Substitutions in a minibinder for gamma-glutamylcyclotransferase

The target is gamma-glutamylcyclotransferase from Labedella.

Target sequence: MTESHALFSYGTLRYPSVQLSTFGRELPTTEDALPGFVVSSVVITDEHVLAVSGTDVHPALVWTGSPDDVVRGAVLDVTTAELDAADTYEVDDYVRIAVRLASGRHGWAYVHRDGRPPA

Starting binder sequence: QRLEEKVREFFRLLDIITSKEVAEEAMRQLEEVPKSGDEDALEQFFARKLQVARQEAARQPGMSKRQKKLAFRRLIRIMVDIMEEFEAEARRRQ

The predicted pose of the binder on its target:
């Protein structure tokens, strides 16, 4: 119903224009950080998309486990429905995982499927 | 310069994802966005273009759902790069 989730974004979801196009509204945001991760370049290949876009290299959060690695970004306050919608927009090369933010908040982040923390 | 290259890339990709007509209209509309460093106007412009692009891309039969998602990731990245460069140029003018 009105349940709120913390969705961490280091990237494009921080921008009002992206939020409007994705969710239909601007979202409450708060600066925060995600420890133990870095932003890395990963290859997500599709021959057609590469031909039209000129790149198959994409940024992604990848776990390193180092307390010295911290990714700054923002937390978006999203509803359950909005979180589900965000899942439908992401390619399956990314997975949404539960995270603990530098602020102490429990939230979610999209990370590369091969860059997840150990089980 | 860098901004101009990114703007050209944005409209090139928009053309491919949607149509030449959509991309050309968007280009004309960008010319009308105030050039005084009004970040809100540029943000509103891009919000509208992304919404139009999603609607038009949904009707395009030449790309799979996965391909559309990947192309949109790139389009959005370029847009963000444009807005970041615009902000950086505004700060340098201070």
């Amino acid at each position: 119903m009105t349940e709120s989730h913390a969705l961490f974004s280091y990237g494009t979801l921080r921008y009002p224009s992206v939020q409007l196009s994705t969710f239909g509204r601007e979202l409450p945001t708060t600066e925060d950080a995600l420890p133990g991760f870095v932003v890395s370049s990963v290859v997500i290949t599709d021959e057609h998309v590469l031909a039209v876009s000129g790149t198959d290299v994409h940024p992604a959060l990848v776990w390193t486990g180092s307390p010295d690695d911290v990714v700054r970004g923002a937390v978006l306050d999203v509803t359950t429905a909005e979180l589900d919608a965000a899942d439908t927009y992401e390619v399956d090369d990314y997975v949404r995982i539960a995270v603990r933010l530098a602020s102490g908040r429990h939230g979610w982040a999209y990370v590369h499927r091969d860059g997840r923390p150990p089980a | 310069q860098r901004l101009e290259e990114k703007v050209r890339e944005f409209f090139r990709l928009l053309d491919i994802i949607t149509s030449k007509e959509v991309a050309e209209e968007a280009m004309r509309q960008l010319e009308e966005v105030p050039k005084s460093g009004d970040e809100d106007a540029l943000e509103q412009f891009f919000a509208r273009k992304l919404q139009v692009a999603r609607q038009e891309a949904a009707r395009q039969p030449g790309m799979s759902k996965r391909q559309k998602k990947l192309a949109f990731r790139r389009l959005i990245r370029i847009m963000v790069d444009i807005m970041e460069e615009f902000e950086a140029e505004a700060r340098r003018r201070q």

Every structure and outcome here is computed, and none comes from a binding measurement.

1. What does a larger aromatic ring do at binder position 72? F72W replaces a helix 4 phenylalanine that has no lasting contact with the target. Result: The variant is predicted to bind more weakly, so the starting design remains the running best. Trp72 reaches target Ser21, but binder Met83 loses target Tyr15. The bulkier ring may disturb how the helix sits.

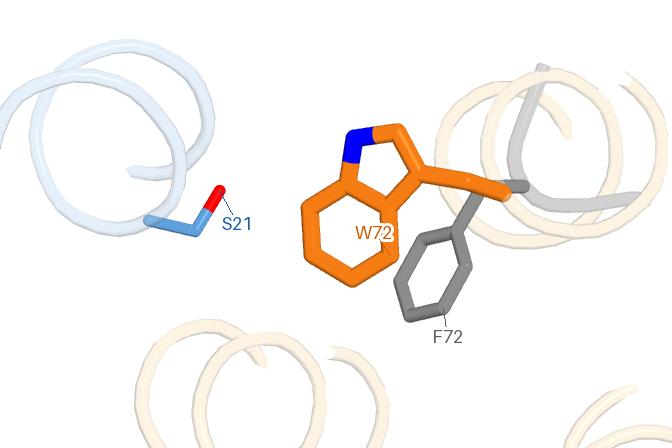
F72W beside target Ser21, with the old side chain in gray, the new one in orange and target residues in blue. Each close-up shows one of several predicted models, with close polar atoms joined by dashes; the text follows the consensus of the predictions, so the two can differ.

2. How does a negative charge fare at binder position 58? A58D changes a helix 3 alanine that stays clear of the target. Result: Predicted binding is essentially unchanged, and the substitution is dropped. Asp58 also finds no target partner, which probably explains the indifference.

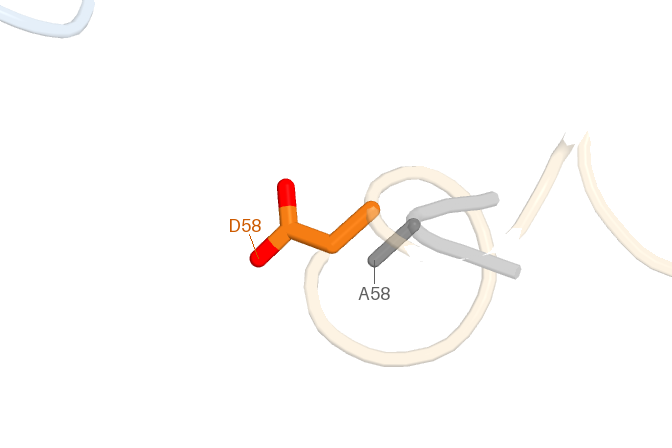
A58D, with no target residue near enough to draw.

3. What happens when one nonpolar side chain shrinks and another grows? In I16V/A71L, binder Ile16 on helix 1 rests against target Val52, while Ala71 on helix 4 only grazes target Val49. Result: This variant is predicted to bind more tightly and becomes the running best. Val16 keeps the Val52 contact, and Leu71 lies against both valines. Covering more nonpolar surface is a plausible reason, though neither substitution can be credited alone.

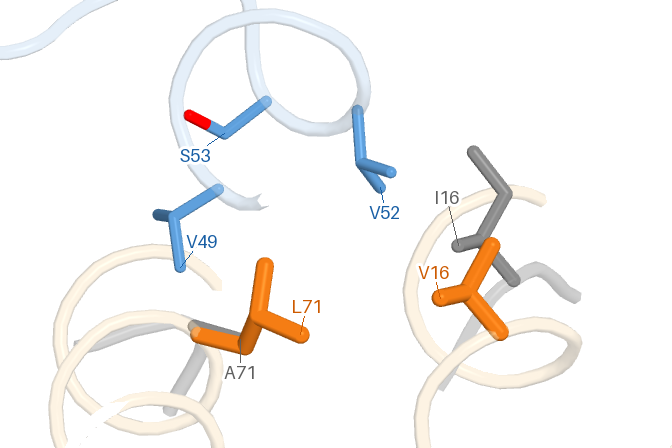
I16V/A71L with target Val49, Val52 and Ser53.

4. Does the length of the acid at binder position 43 matter? E43D shortens a helix 3 glutamate that touches target Pro16 and Ser17 and hydrogen-bonds to the serine's backbone and side chain. Result: The variant is predicted to bind about as well as the running best and is not kept. Asp43 only brushes Ser17, suggesting that the lost hydrogen bonds contribute little.

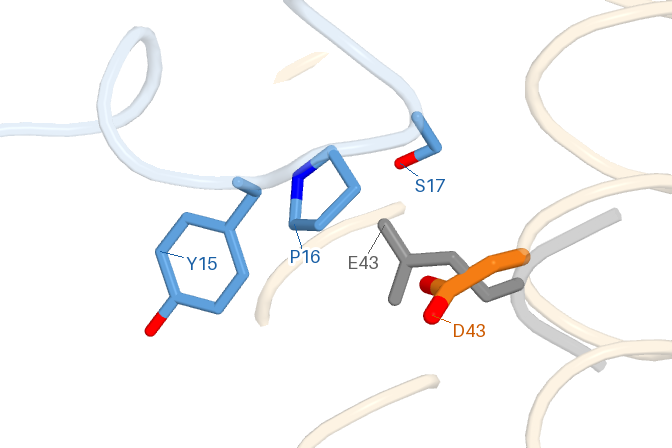
E43D with target Tyr15, Pro16 and Ser17.

5. What follows from trimming two side chains on helix 4? R73K/M83V replaces binder Arg73, which forms a salt bridge with target Glu90 and touches and hydrogen-bonds to Tyr94, and binder Met83, which leans on target Tyr15. Result: No clear change in binding is predicted, and the running best stands. Lys73 retains the salt bridge but loses Tyr94, while Val83 leaves the interface. Preserving the positive charge may be enough here.

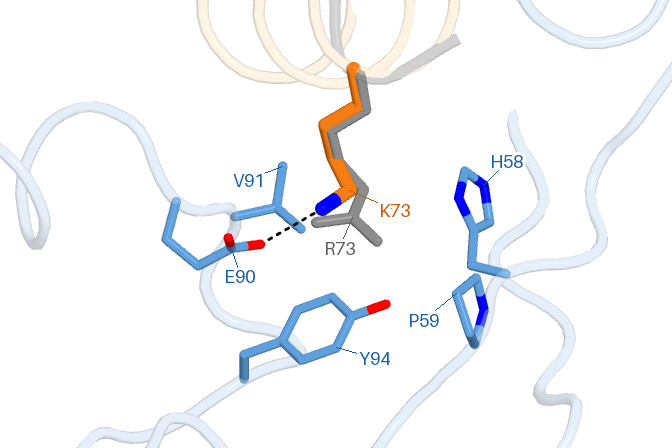
The R73K substitution with target His58, Glu90 and Tyr94.

6. How does the binder respond to exchanging two arginines? In R54E/R66Q, binder Arg54 on helix 3 hydrogen-bonds to target Ser21 and Thr22 and lies against Tyr89. Binder Arg66 on helix 4 forms salt bridges with target Asp92 and Asp93. Result: The pair is predicted to bind far more weakly and is discarded. Glu54 hardly reaches Ser21, and Gln66 offers the aspartates hydrogen bonds without a charge. Losing positive charge beside an acidic loop probably hurts, but the two effects cannot be separated here.

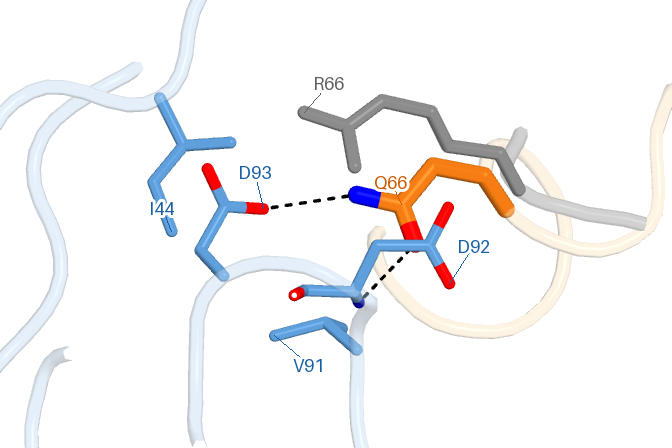
The R66Q substitution with target Val91, Asp92 and Asp93.

7. What does an acid do at binder position 71? L71D replaces the leucine lying against target Val49 and Val52. Result: Predicted binding is weaker, so leucine stays. Asp71 hydrogen-bonds to target His48 but leaves both valines, and binder Gln67 and Leu70 lose Val49 too. A carboxylate favors water and is probably a poor neighbor for this nonpolar patch.

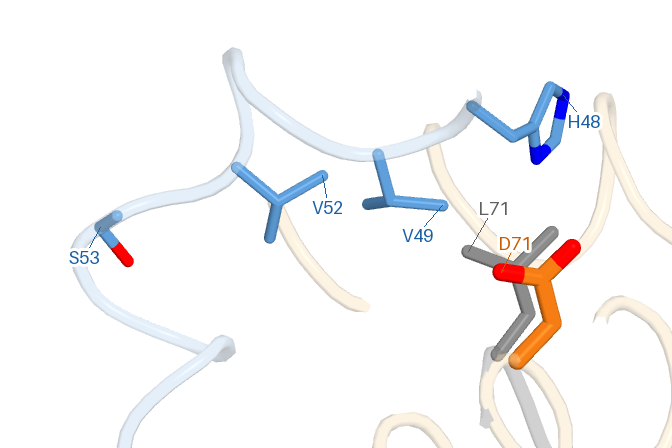
L71D with target His48, Val49 and Val52.

8. What does R66Q do by itself? It removes the binder arginine whose charge pairs with target Asp92 and Asp93. Result: The variant is predicted to bind more weakly and is set aside. Gln66 touches target Val91 and hydrogen-bonds to Asp93 and the Asp92 backbone, but neutral bonds apparently cannot replace the charge attraction. The drop is smaller than in variant 6, implying that R54E added to the damage there.

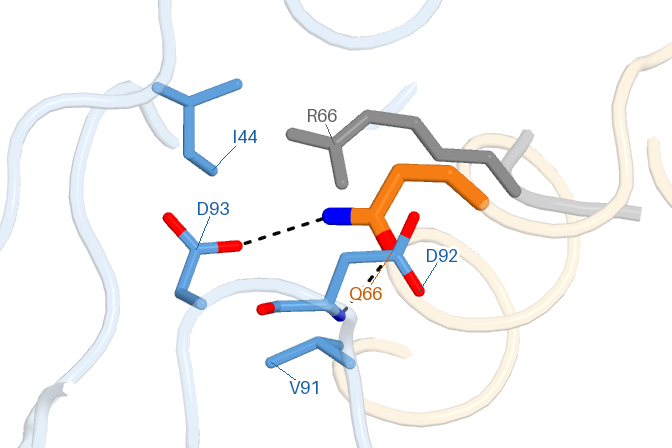
R66Q with target Ile44, Val91, Asp92 and Asp93.

9. Does size matter at binder position 74? R74S replaces a helix 4 arginine that lies along target Ser53 and Thr55. Result: Predicted binding holds level, and Arg74 is retained. Ser74 makes only glancing contact with Ser53, so the arginine, which has no salt bridge to the target, seems to add little.

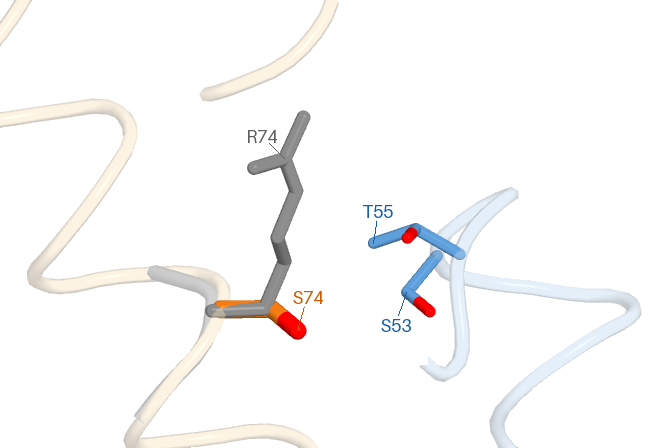
R74S with target Ser53 and Thr55.

10. How does an aromatic ring compare with leucine at binder position 70? L70F changes a helix 4 residue nestled among target Ile44, Val49 and Val91. Result: The binder is predicted to bind more weakly, and the substitution is dropped. Phe70 keeps those partners and adds target His58, so its contacts alone do not explain the loss. A rigid, flat ring may fit this space less comfortably.

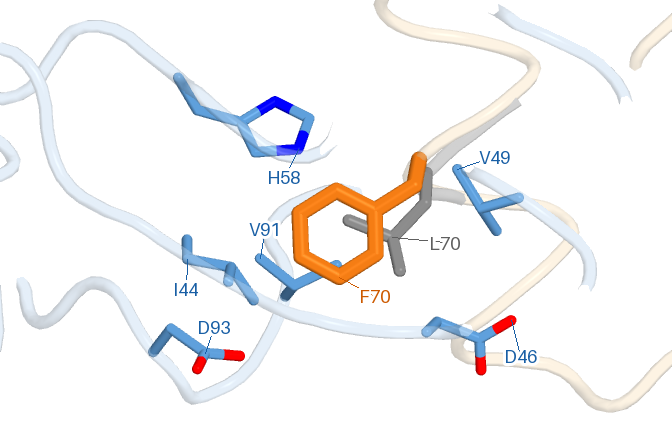
L70F with target Ile44, Val49, His58 and Val91.

11. What does histidine do at binder position 54? R54H replaces the arginine that hydrogen-bonds to target Ser21 and Thr22 and rests on Tyr89. Result: Weaker binding is predicted, and arginine stays. His54 keeps only the Tyr89 contact. Like glutamate in variant 6, it probably lacks the reach and positive charge that suit this site.

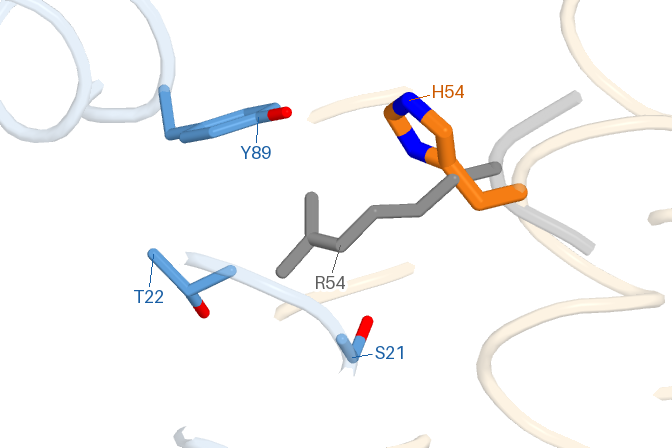
R54H with target Ser21, Thr22 and Tyr89.

12. Does side-chain branching matter at binder position 71? L71I swaps the leucine touching target Val49 and Val52 for its isomer. Result: The two are predicted to bind about equally, and leucine remains. Ile71 holds Val49 but not Val52. Set beside L71D, this suggests that nonpolar character matters more than exact shape.

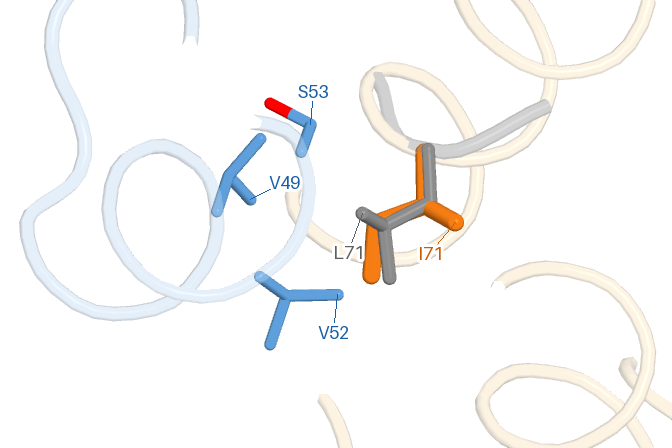
L71I with target Val49, Val52 and Ser53.

13. What does an added hydroxyl do at binder position 46? F46Y alters a helix 3 phenylalanine that just skims target Ser17. Result: Predicted binding hardly moves, and the running best is unchanged. Tyr46 has no lasting target contact, so its hydroxyl apparently gains nothing at this edge of the interface.

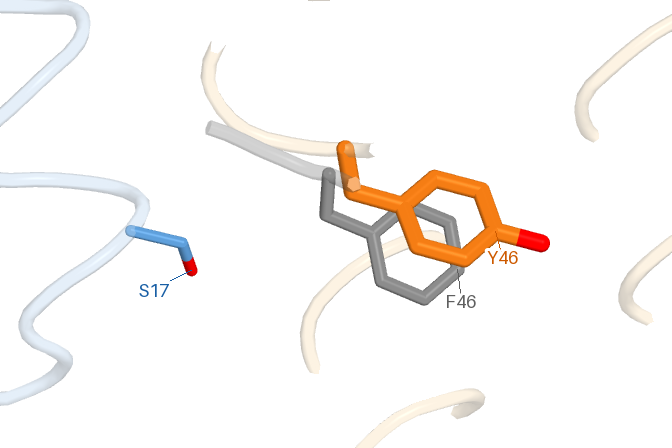
F46Y with target Ser17.

14. What comes of reshaping binder position 75? L75I changes a helix 4 leucine with no persistent target contact. Result: The variant is predicted to bind more tightly and takes over as the running best. Ile75 does not engage the target either. Binder Leu13 gains target Val52, while binder Leu71 loses both target valines and Met79 loses its hold on target Ser17. These contacts do not explain the gain, which might arise from packing within the binder.

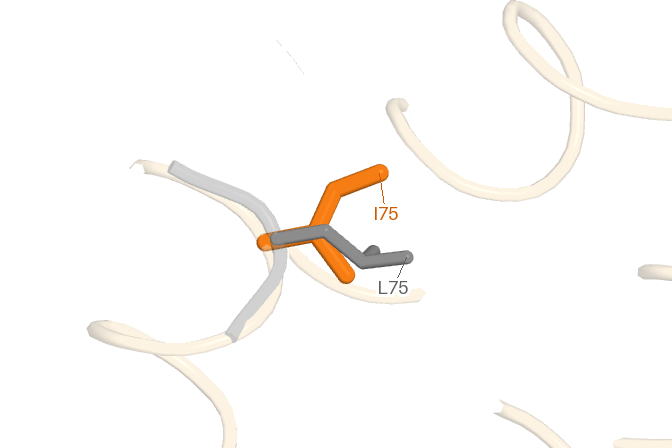
L75I, with no target residue close enough to show.

15. What happens when helices 1 and 3 change together? R12I/L50Y replaces binder Arg12, which hydrogen-bonds to the backbone of target Val52, and binder Leu50, which sits against target Val18 and Ser21. Result: This combination is predicted to bind far more weakly and is not kept. Ile12 only grazes Val52, and Tyr50 has no lasting target contact. Isoleucine cannot donate the side-chain hydrogen bond, and tyrosine may be too large for its site, but either or both could be responsible.

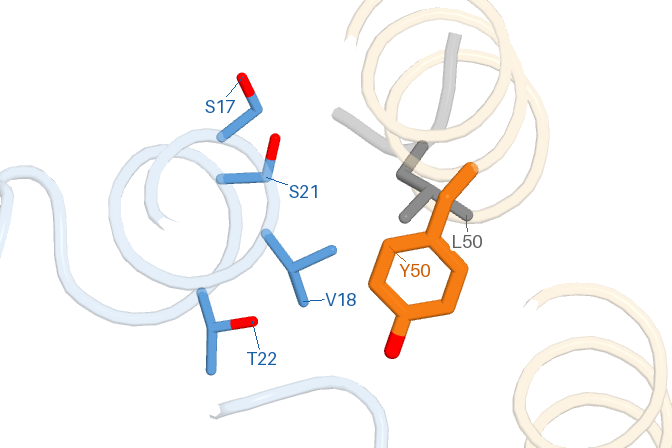
The L50Y substitution with target Ser17, Val18, Ser21 and Thr22.

16. How do histidine and glutamate fare on helix 4? In L70H/R73E, binder Leu70 touches target Ile44, Val49 and Val91, while binder Arg73 pairs with target Glu90 and hydrogen-bonds to His58 and Tyr94. Result: A large loss of binding strength is predicted, and both substitutions are discarded. His70 keeps Ile44 and Val49 and hydrogen-bonds to target Asp93, but loses Val91. Glu73 drops out of the interface. Repulsion from Glu90 and a polar ring in a nonpolar site are both plausible causes.

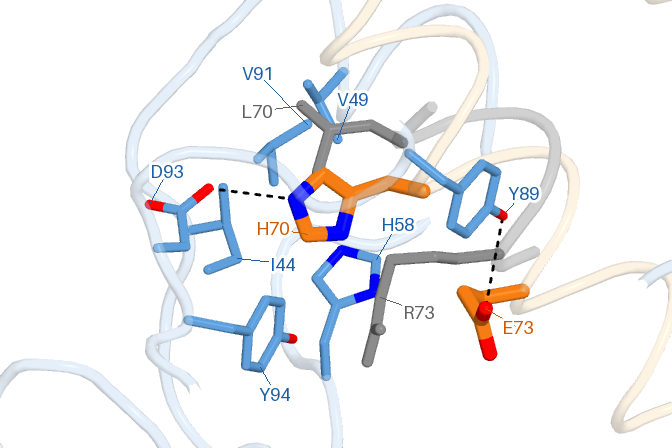
L70H/R73E with target Ile44, Val49, His58, Val91, Asp93 and Tyr94.

17. What does histidine do at binder position 9? E9H replaces a helix 1 glutamate in faint contact with target Val52 and Ser53. Result: Binding is predicted to stay much the same, so Glu9 remains. His9 hydrogen-bonds to the Ser53 backbone, while binder Arg12 loses its bond to the Val52 backbone. The two changes may cancel.

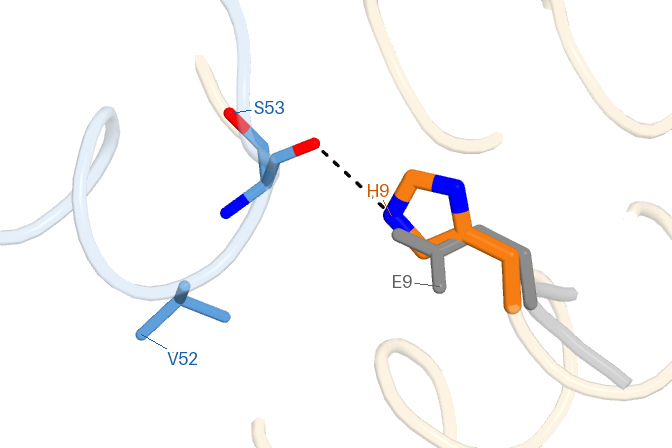
E9H with target Val52 and Ser53.

18. What do an amide and an aromatic ring bring to binder positions 50 and 74? L50Q/R74Y replaces Leu50, which touches target Val18 and Ser21, and Arg74, which touches target Ser53 and Thr55. Result: The variant is predicted to bind more weakly, leaving the running best in place. Both new residues keep those contacts and add hydrogen bonds, Gln50 to target Ser17 and Ser21, and Tyr74 to target His58 and the Thr55 backbone. However, binder Arg54 loses a bond to Ser21 and Met83 loses target Tyr15. The new bonds may not repay the cost of shedding water, though the cause is unresolved.

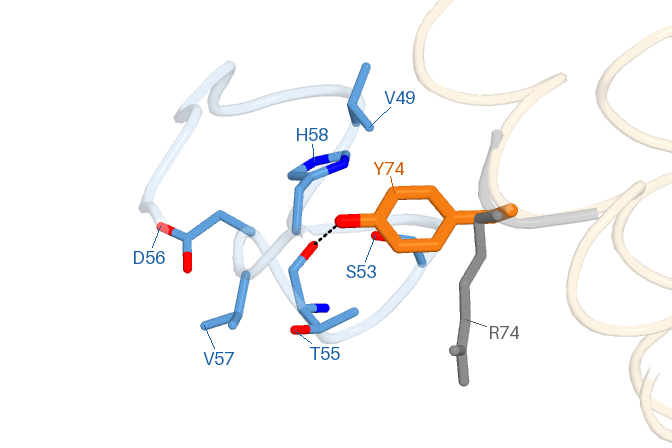
The R74Y substitution with target Ser53, Thr55 and His58.

19. How does an acid fare at binder position 79? M79D replaces a helix 4 methionine that now only brushes target Ser17 and Val18. Result: The variant is predicted to bind more tightly and becomes the running best. Asp79 hydrogen-bonds to Ser17, while binder Glu43 gives up its bonds to that serine and sits near the like-charged target Glu26. Binder Gln51 also gains a bond to the target Leu20 backbone. A short hydrogen-bond acceptor probably suits the serine better than a loosely placed methionine.

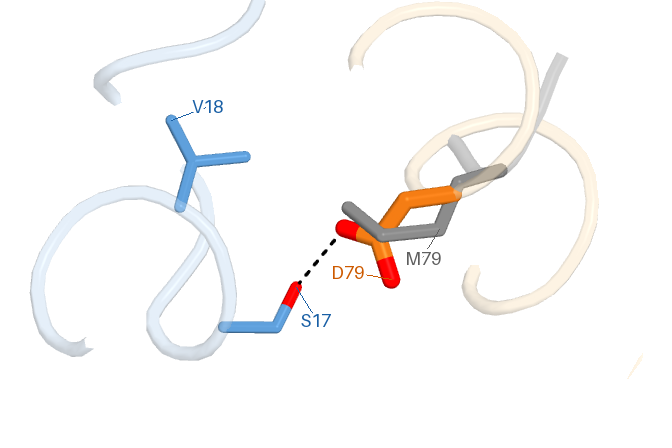
M79D with target Ser17 and Val18.

The best design overall carries I16V/A71L/L75I/M79D. It is predicted to bind far more tightly than the starting design, and its interface is modelled with confidence.

Final binder sequence: QRLEEKVREFFRLLDVITSKEVAEEAMRQLEEVPKSGDEDALEQFFARKLQVARQEAARQPGMSKRQKKLLFRRIIRIDVDIMEEFEAEARRRQ

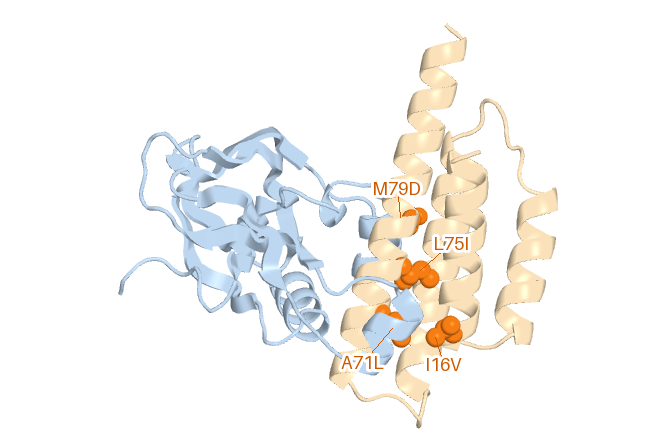
The final complex, with the target in pale blue, the binder in pale orange and side chains that differ from the start as orange spheres.

What does this target want from a binder? The predictions favor positive charge facing its acidic loop, with binder Arg66 near target Asp92 and Asp93, and Arg73 near Glu90, where lysine also appears tolerated. They favor a long, positively charged hydrogen-bond donor at binder position 54, beside target Ser21, Thr22 and Tyr89. The nonpolar patch formed by target Ile44, Val49, Val52 and Val91 is best met by aliphatic side chains, leucine at binder position 70 and leucine or isoleucine at 71. Aspartate at binder position 79 suits target Ser17, and isoleucine is favored at 75 for reasons the contacts leave open.

Binder Arg12 and Leu50 are worth preserving, although they were changed only in pairs. Binder Gln67, Lys69, Ile76, Val80 and Glu84 also line the interface but are untested, while positions 9, 43, 46, 58, 74 and 83 each tolerate a substitution. The predictions argue against removing the positive charge at 54 or 66, and probably at 73, against an acid at 71, and against bulkier rings at 70 or 72. Extra contacts alone are a poor guide, since several variants add them and are still predicted to bind more weakly.